Student: The target is Tenascin-X-like, from Sauria: LSVLDVTSDSVRLYWTVPTGSFDSFLVQYKDADGQPQALPVEGSSREVTVNNLAPSRRYKFNLYGVSGRKRSSPLSTDATTASLT

The starting antibody Fv, numbered sequentially along each chain, is: VH: EVQLVESGGGLVQPGGSLRLSCAASGFTIRNFLIHWVRQAPGKGLEWVAVVLPRVGLINYADSVKGRFTISADTSKNTAYLQMNSLRAEDTAVYYCSRYDHRAPDKRFYWGQGTLVTVSS VL: DIQMTQSPSSLSASVGDRVTITCRASQDDWGQYAWYQQKPGKAPKLLIYSTSKLASGVPSRFSGSRSGTDFTLTISSLQPEDFATYYCQQLDLFTFALTFGQGTKVEIK

In silico complex, binder last:
Amino acid sequence: LSVLDVTSDSVRLYWTVPTGSFDSFLVQYKDADGQPQALPVEGSSREVTVNNLAPSRRYKFNLYGVSGRKRSSPLSTDATTASLT
Amino acid sequence: EVQLVESGGGLVQPGGSLRLSCAASGFTIRNFLIHWVRQAPGKGLEWVAVVLPRVGLINYADSVKGRFTISADTSKNTAYLQMNSLRAEDTAVYYCSRYDHRAPDKRFYWGQGTLVTVSS
Amino acid sequence: DIQMTQSPSSLSASVGDRVTITCRASQDDWGQYAWYQQKPGKAPKLLIYSTSKLASGVPSRFSGSRSGTDFTLTISSLQPEDFATYYCQQLDLFTFALTFGQGTKVEIK
């Protein structure tokens, strides 16, 4: 799980699946207000953009692979959104 | 304008089956979480099932697992709840609702409901 | 699965009263929490989302708060149109399952 790009209000995440496959993925993070958020992603996807973020803020993202009702251990990364100038 | 219209409710005997429909307009159902929620007469709200068609996410309440099947037909922009082996306790108004997990305001849109009565 | 225990089951109040309704989650989970108002024969109406954020078009006399696993809906000055049944709701952010409290009926005194 890696960060491809950041703006003042978004983060683009990227990942690989070394072996096997998942039915889908789930990205979890806390928004600028500290509220839990989740973003389901198609199993064919290897990237996603998380929008509606506050500028100049550090966010931690957890990625899960999902098969049926089971999910993987999370992969984590951090990103800091760009400032408004 | 976002609208959800439920249909397919009616009177059915115990052990019978019904299929409820949730016709959506103003948005593409493929990209949204669609929930079924029911309310028995004079009782509170009870969640039944969820689908996110794009991702293939489906979950059910324990009270209906094995008897109900949620699905979506994106070509008809319609979600379905197939109800089998119906029991008297399944009598309720069934609502469908849309949740946008991506939107900042997290708004749920609700239909007006369709009544299912399970009675001899 | 999480359970949402709502109290009281009903209450009687006068116009202008401060009303507090509490919902307790059985566990601290990765979830979003909301409050709904429902009048007879109508679908539920969202009042509060994300624990404390006021939904569009909802009067400012409604507020939500959280302390640990206890969630509170407050109506600062009850109005005649506020007599209804109120529900708390949890959305599980792993399964996207919903859990509702059993409801609180607010009646005119």

Every structure and binding outcome here comes from prediction, and nothing is measured.

Is the variant with H:Arg54 to Thr and L:Ser50 to Tyr an upgrade?

Tutor: No, the prediction is more of a sidegrade. In CDR-H2, threonine still touches target Glu42 but loses arginine's salt bridge. In CDR-L2, tyrosine keeps serine's contact with target Gln35 and adds a hydrogen bond to Gln37. Loss and gain may cancel, and the starting design remains the parent.

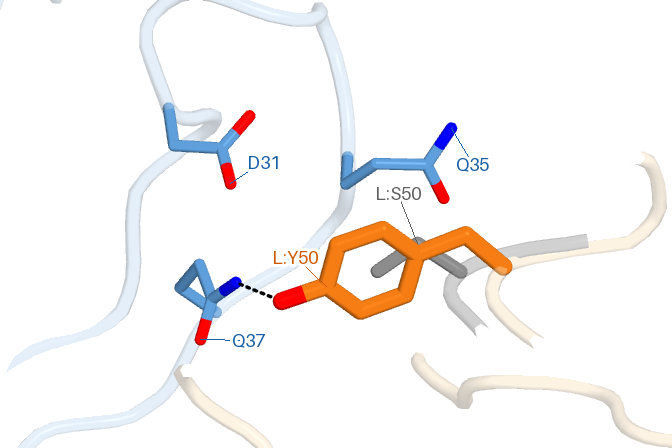
L:Ser50 to Tyr near target Gln35 and Gln37, with the old side chain gray, the new one orange and target residues blue. The close-ups each come from a single predicted structure, whose polar contacts are dashed; a bond that most other predictions lack is treated as absent in the text.

Student: Would you keep or drop the variant with H:Asn59 to Arg, L:Ser50 to Thr, L:Leu93 to Tyr and L:Phe94 to Val?

Tutor: Drop it; predicted binding suffers badly, and no reliable pose emerges. In the parent's CDR-L3, L:Leu93 lies against target Pro36, Gln37 and Ala38, while L:Phe94 covers Leu26, Gln28, Tyr64 and Arg71. Reshaping both could spoil that fit, though the other mutations may contribute.

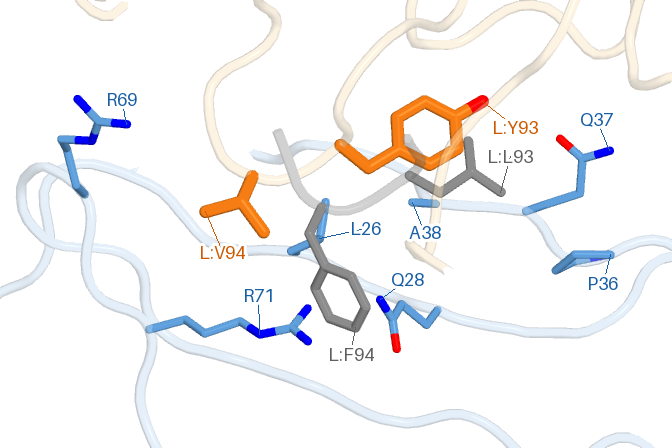
L:Leu93 to Tyr and L:Phe94 to Val, with target Leu26, Gln28, Pro36 and Arg71.

Student: Would swapping the parent for H:Asn59 to Trp, H:Lys106 to Ser, L:Gln32 to Tyr and L:Phe94 to Ala improve our hit?

Tutor: No, it is a large predicted setback. Alanine only grazes the surface that the L:Phe94 ring covers, and the hydrogen bonds from H:Lys106 and L:Gln32 to target Gln37 disappear. H:Trp59 gains contact with target Arg69, apparently too little compensation.

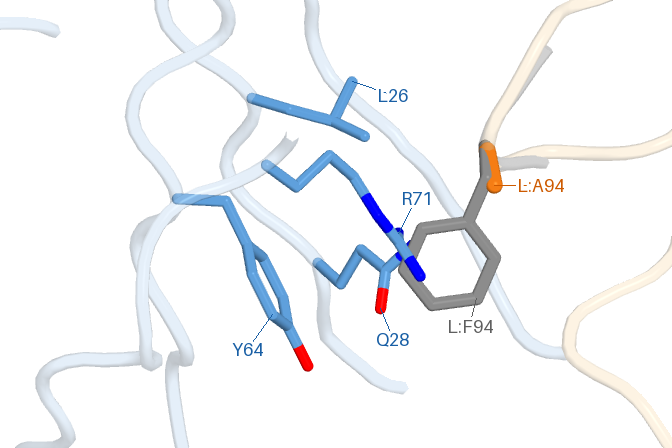
L:Phe94 to Ala, with target Leu26, Gln28, Tyr64 and Arg71.

Student: Is H:Leu52 to Phe with L:Lys53 to Arg deleterious to binding?

Tutor: No, it is predicted to be neutral. Phenylalanine rests on target Pro40 as leucine does, and arginine preserves the CDR-L2 salt bridge to target Asp33. Each replacement seems to supply the same chemistry as before.

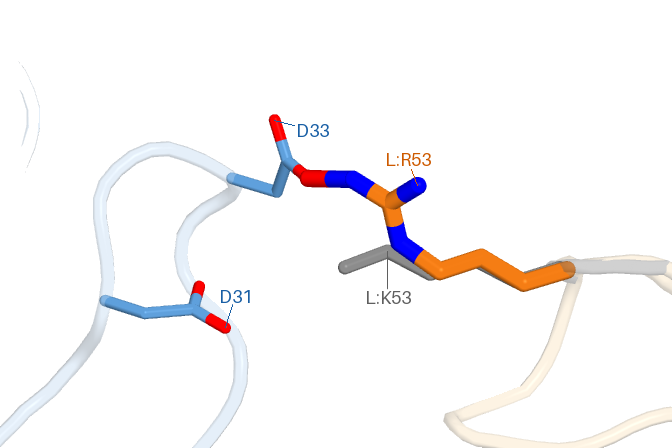
L:Lys53 to Arg beside target Asp31 and Asp33.

Student: Does H:Arg30 to Lys with L:Gln32 to Thr hurt binding?

Tutor: No, computed binding is essentially unchanged. H:Arg30 has only a marginal contact with target Glu42 to lose. In CDR-L1, the shorter threonine gives up glutamine's hydrogen bonds to target Gln37 and the Pro36 backbone, which suggests those bonds are dispensable.

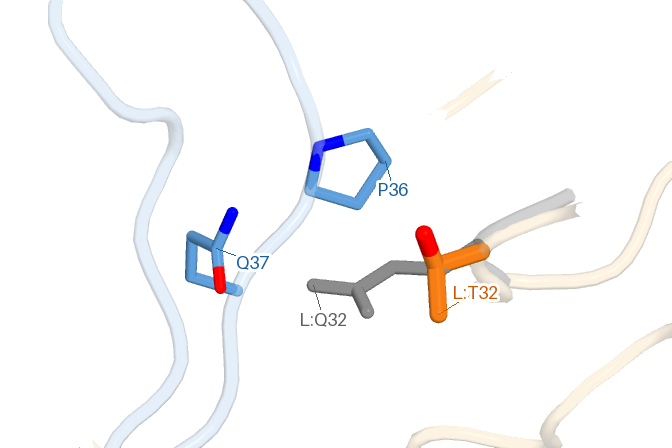
L:Gln32 to Thr near target Pro36 and Gln37.

Student: Is combining H:Leu52 to Gln, L:Thr51 to Ser, L:Leu93 to Pro and L:Phe94 to Leu an upgrade?

Tutor: No, it is a severe predicted downgrade, with no dependable placement on the target. The backbone of L:Leu93 hydrogen-bonds to target Gln28, and proline, which lacks an amide hydrogen and constrains the loop, could disrupt that. Losing the neighbouring aromatic ring or putting a polar group against target Pro40 could also matter.

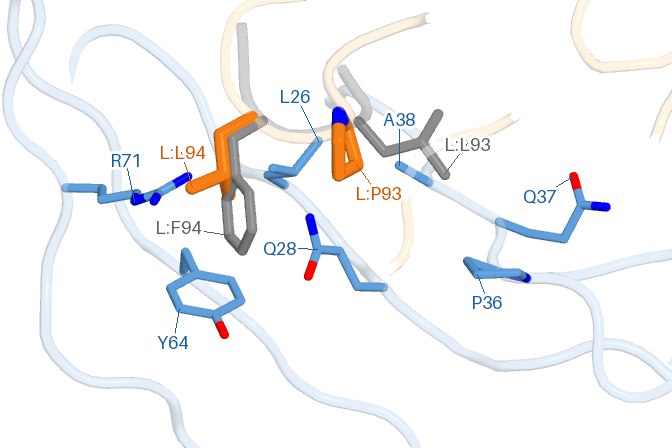
L:Leu93 to Pro and L:Phe94 to Leu, overlaid on the parent's pose near target Leu26, Gln28 and Pro36.

Student: Would you keep or drop H:Val55 to Ile with L:Trp30 to Val, L:Gln32 to Asn and L:Thr51 to Ser?

Tutor: Drop it; modelled binding suffers. In CDR-L1, L:Trp30 spans target Gln28, Tyr29, Lys30 and Pro36 and hydrogen-bonds to the Gln37 backbone. Valine is probably too small for that job and cannot make the bond. Meanwhile, H:Ile55 loses valine's contact with target Val41, and the H:Arg54 salt bridge goes too, so the blame may be shared.

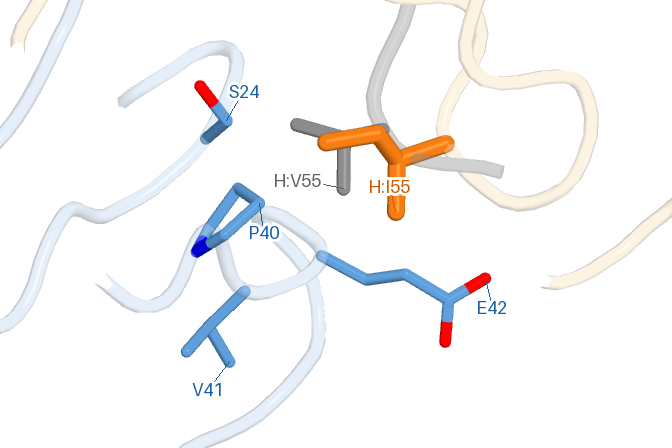
H:Val55 to Ile against target Pro40, Val41 and Glu42.

Student: Would replacing the parent with H:Arg102 to Thr, H:Lys106 to Thr, L:Trp30 to Tyr and L:Gly31 to Trp improve our hit?

Tutor: No, it is a predicted setback. L:Tyr30 retains contact with target Gln28 and Pro36 but lacks tryptophan's backbone hydrogen bond, and H:Thr106 loses lysine's bond to Gln37. For all its bulk, L:Trp31 only brushes target Pro36. No single culprit can be separated out.

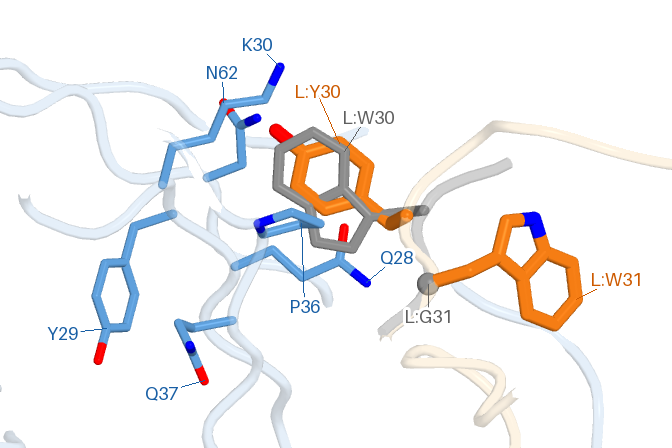
L:Trp30 to Tyr and L:Gly31 to Trp, with target Gln28, Tyr29, Lys30, Pro36 and Gln37.

Student: Is H:Leu57 to Ile with L:Phe96 to Trp deleterious?

Tutor: No, it is predicted to be advantageous, and this variant becomes the parent. In CDR-H2, isoleucine reaches target Pro40, where leucine makes no stable contact. In CDR-L3, tryptophan covers target Ala38 and Pro40 instead of Leu26 and Pro40. Fuller nonpolar burial of that proline plausibly outweighs a few contacts lost elsewhere, though neither mutation can take sole credit.

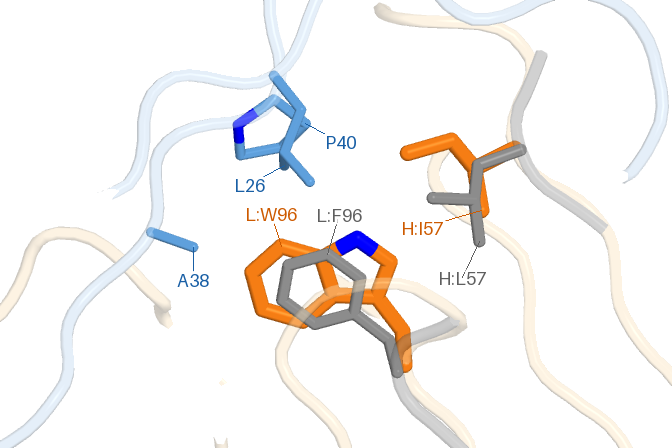
H:Leu57 to Ile and L:Phe96 to Trp around target Leu26, Ala38 and Pro40.

Student: Does combining H:Asn59 to Tyr, L:Trp30 to Ser, L:Phe94 to Val and L:Trp96 to Met hurt binding?

Tutor: Yes, it greatly hurts predicted binding. Three aromatic side chains shrink, leaving L:Ser30 only target Pro36, L:Val94 only Arg71 and L:Met96 only Pro40. L:Leu93 also loses its backbone bond. A new hydrogen bond from H:Tyr59 to the target Gly68 backbone seems unable to replace so much packing.

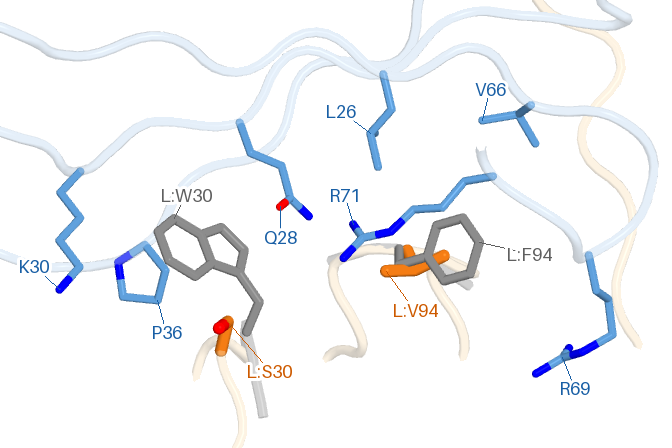
L:Trp30 to Ser and L:Phe94 to Val, with target Leu26, Gln28, Pro36 and Arg71.

Student: Is the variant with L:Trp30 to Ile, L:Thr51 to Leu, L:Leu93 to Arg and L:Phe94 to Lys an upgrade?

Tutor: No, it is a major predicted downgrade, and the pose becomes uncertain. Two positive charges replace hydrophobic CDR-L3 residues, one beside target Arg71, so repulsion and the cost of burying charge are plausible causes. Isoleucine and leucine also lack the side-chain hydrogen bonding of L:Trp30 and L:Thr51.

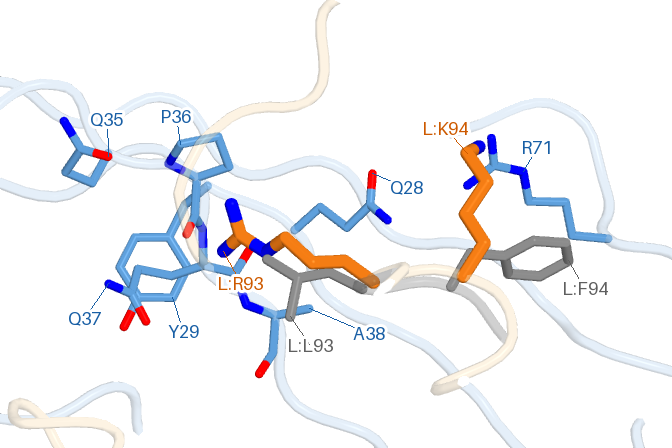
L:Leu93 to Arg and L:Phe94 to Lys, overlaid on the parent's pose near target Gln28, Pro36 and Arg71.

Student: Would you keep or drop H:Asn59 to Lys with H:Arg102 to Gln, L:Thr51 to Ile and L:Leu93 to Pro?

Tutor: Drop it; predicted binding suffers heavily, again without a trustworthy pose. L:Phe94 is intact this time, which strengthens the suspicion against proline at L:93. However, lysine also brings positive charge near target Arg69, and isoleucine cannot keep the L:Thr51 hydrogen bond to target Gln35.

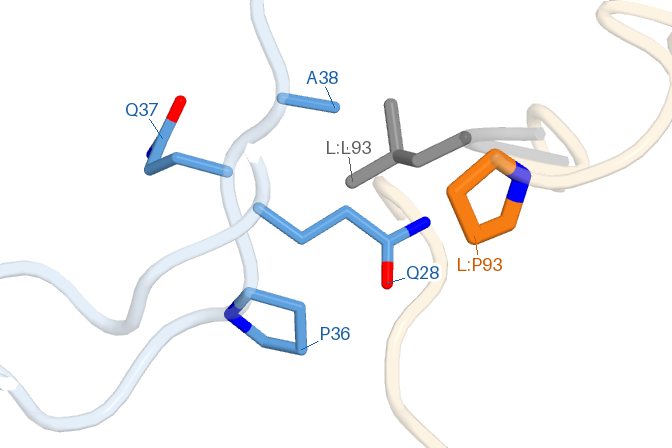
L:Leu93 to Pro, overlaid on the parent's pose beside target Gln28, Pro36, Gln37 and Ala38.

Student: Would switching to H:Arg102 to Tyr with L:Gln32 to Glu improve our hit?

Tutor: No, the predicted change is lateral. In CDR-H3, tyrosine turns glancing contacts into packing against target Leu39 and a backbone hydrogen bond to Asn52. But H:His101 lets go of Leu39, so one contact may simply replace another. L:Glu32 loses glutamine's bond to the target Pro36 backbone.

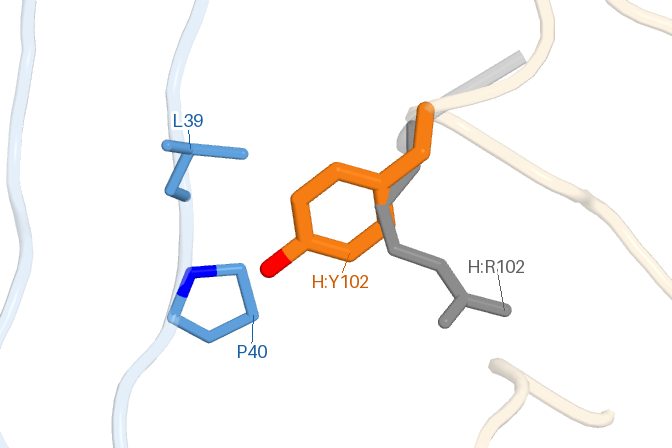
H:Arg102 to Tyr near target Leu39 and Pro40.

Student: Is H:Arg102 to Tyr deleterious when paired with L:Ser50 to Tyr?

Tutor: No, the pair is neutral in the prediction. H:Tyr102 again takes over target Leu39 from H:His101. L:Tyr50 improves on serine's light touch at target Gln35 and hydrogen-bonds to Gln37. The contacts don't explain why these additions bring no benefit.

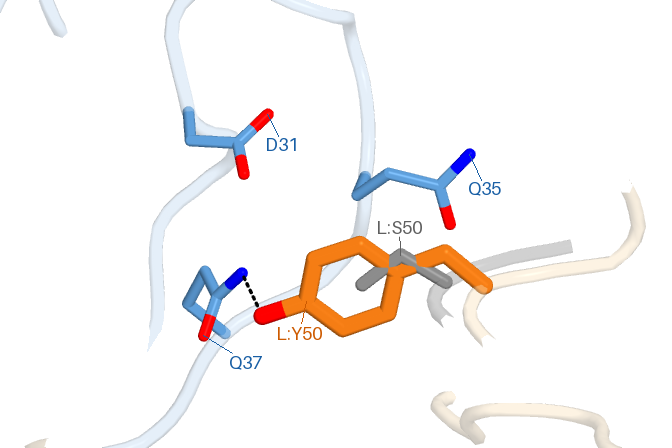
L:Ser50 to Tyr, with target Asp31, Gln35 and Gln37.

Student: Does L:Trp30 to Tyr with L:Ser50 to Asn hurt binding?

Tutor: No, expected binding stays about the same. Tyrosine covers less than tryptophan, but here it hydrogen-bonds to the backbone of target Tyr29 and Gln37, while asparagine settles against Gln35. The earlier L:Tyr30 variant lacks those bonds, so this ring may suffice when its surroundings let it reach the target backbone.

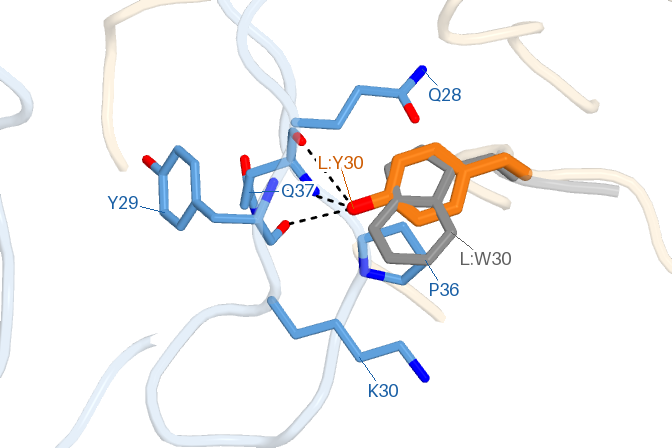
L:Trp30 to Tyr, with target Gln28, Tyr29, Lys30, Pro36 and Gln37.

Student: Is combining H:Arg102 to Gln, H:Arg107 to Pro, L:Asp29 to Ile and L:Gly31 to Ala an upgrade?

Tutor: Yes, it is a predicted upgrade and becomes the parent. The contacts offer little explanation. H:107 and L:29 have no lasting target contact before or after, H:Gln102 skims target Asn51 and Asn52, and L:Ala31 skims Pro36. L:Gln32 regains its bond to target Gln37, while H:Lys106 loses its own. Proline and alanine might stiffen their loops, but that is conjecture.

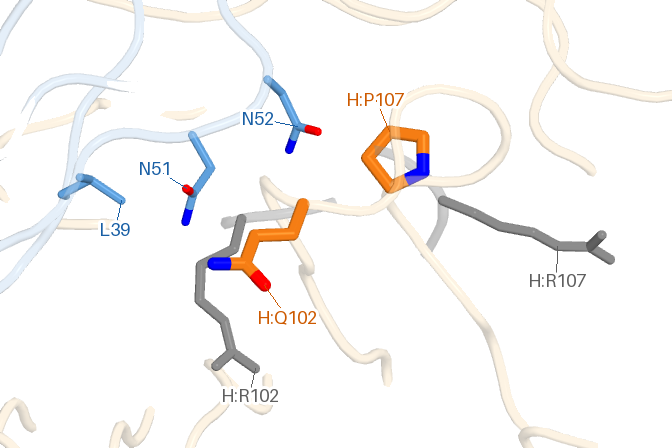
H:Arg102 to Gln and H:Arg107 to Pro, with target Leu39, Asn51 and Asn52.

Student: Which design comes out best overall?

Tutor: This one, which also carries H:Leu57 to Ile and L:Phe96 to Trp. It is predicted to bind far better than the start, with a confidently modelled interface: VH: EVQLVESGGGLVQPGGSLRLSCAASGFTIRNFLIHWVRQAPGKGLEWVAVVLPRVGIINYADSVKGRFTISADTSKNTAYLQMNSLRAEDTAVYYCSRYDHQAPDKPFYWGQGTLVTVSS VL: DIQMTQSPSSLSASVGDRVTITCRASQDIWAQYAWYQQKPGKAPKLLIYSTSKLASGVPSRFSGSRSGTDFTLTISSLQPEDFATYYCQQLDLFTWALTFGQGTKVEIK

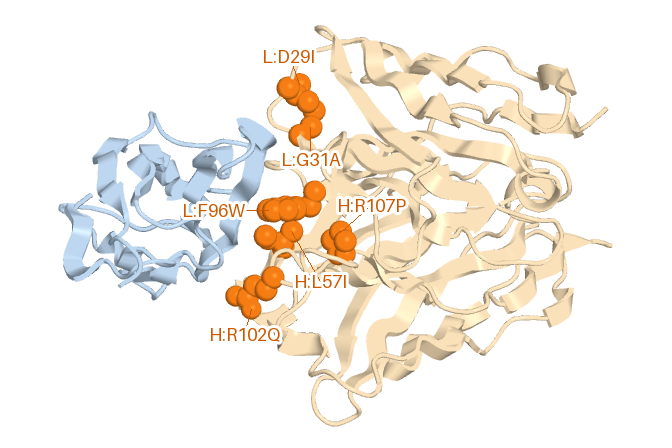
The final complex, with the target pale blue, the binder pale orange and side chains that differ from the start as orange spheres.

Student: What does this target want from a binder?

Tutor: The predictions favor hydrophobic coverage of its exposed strands. H:Leu52, H:Val55, H:Ile57 and L:Trp96 surround target Pro40. L:Leu93 lies along Pro36 to Ala38 and bonds through its backbone to Gln28, while the L:Phe94 ring covers Leu26, Val66 and Arg71. L:30 seems to need an aromatic side chain that can hydrogen-bond to the target backbone.

Positive residues suit the acidic edges, with H:Arg30 and H:Arg54 at target Glu42 and L:Lys53 at Asp31 and Asp33. L:32, L:50 and H:102 tolerate variety, and extra hydrogen bonds there promise no gain.

The predictions argue against small residues at L:30 or L:94, and against proline or charge in place of L:Leu93 and L:Phe94. Every variant altering H:Asn59 or L:Thr51 also fares poorly, though each disturbs one of those apparent anchors too. Since mutations always come in groups, these preferences for individual positions remain inferences.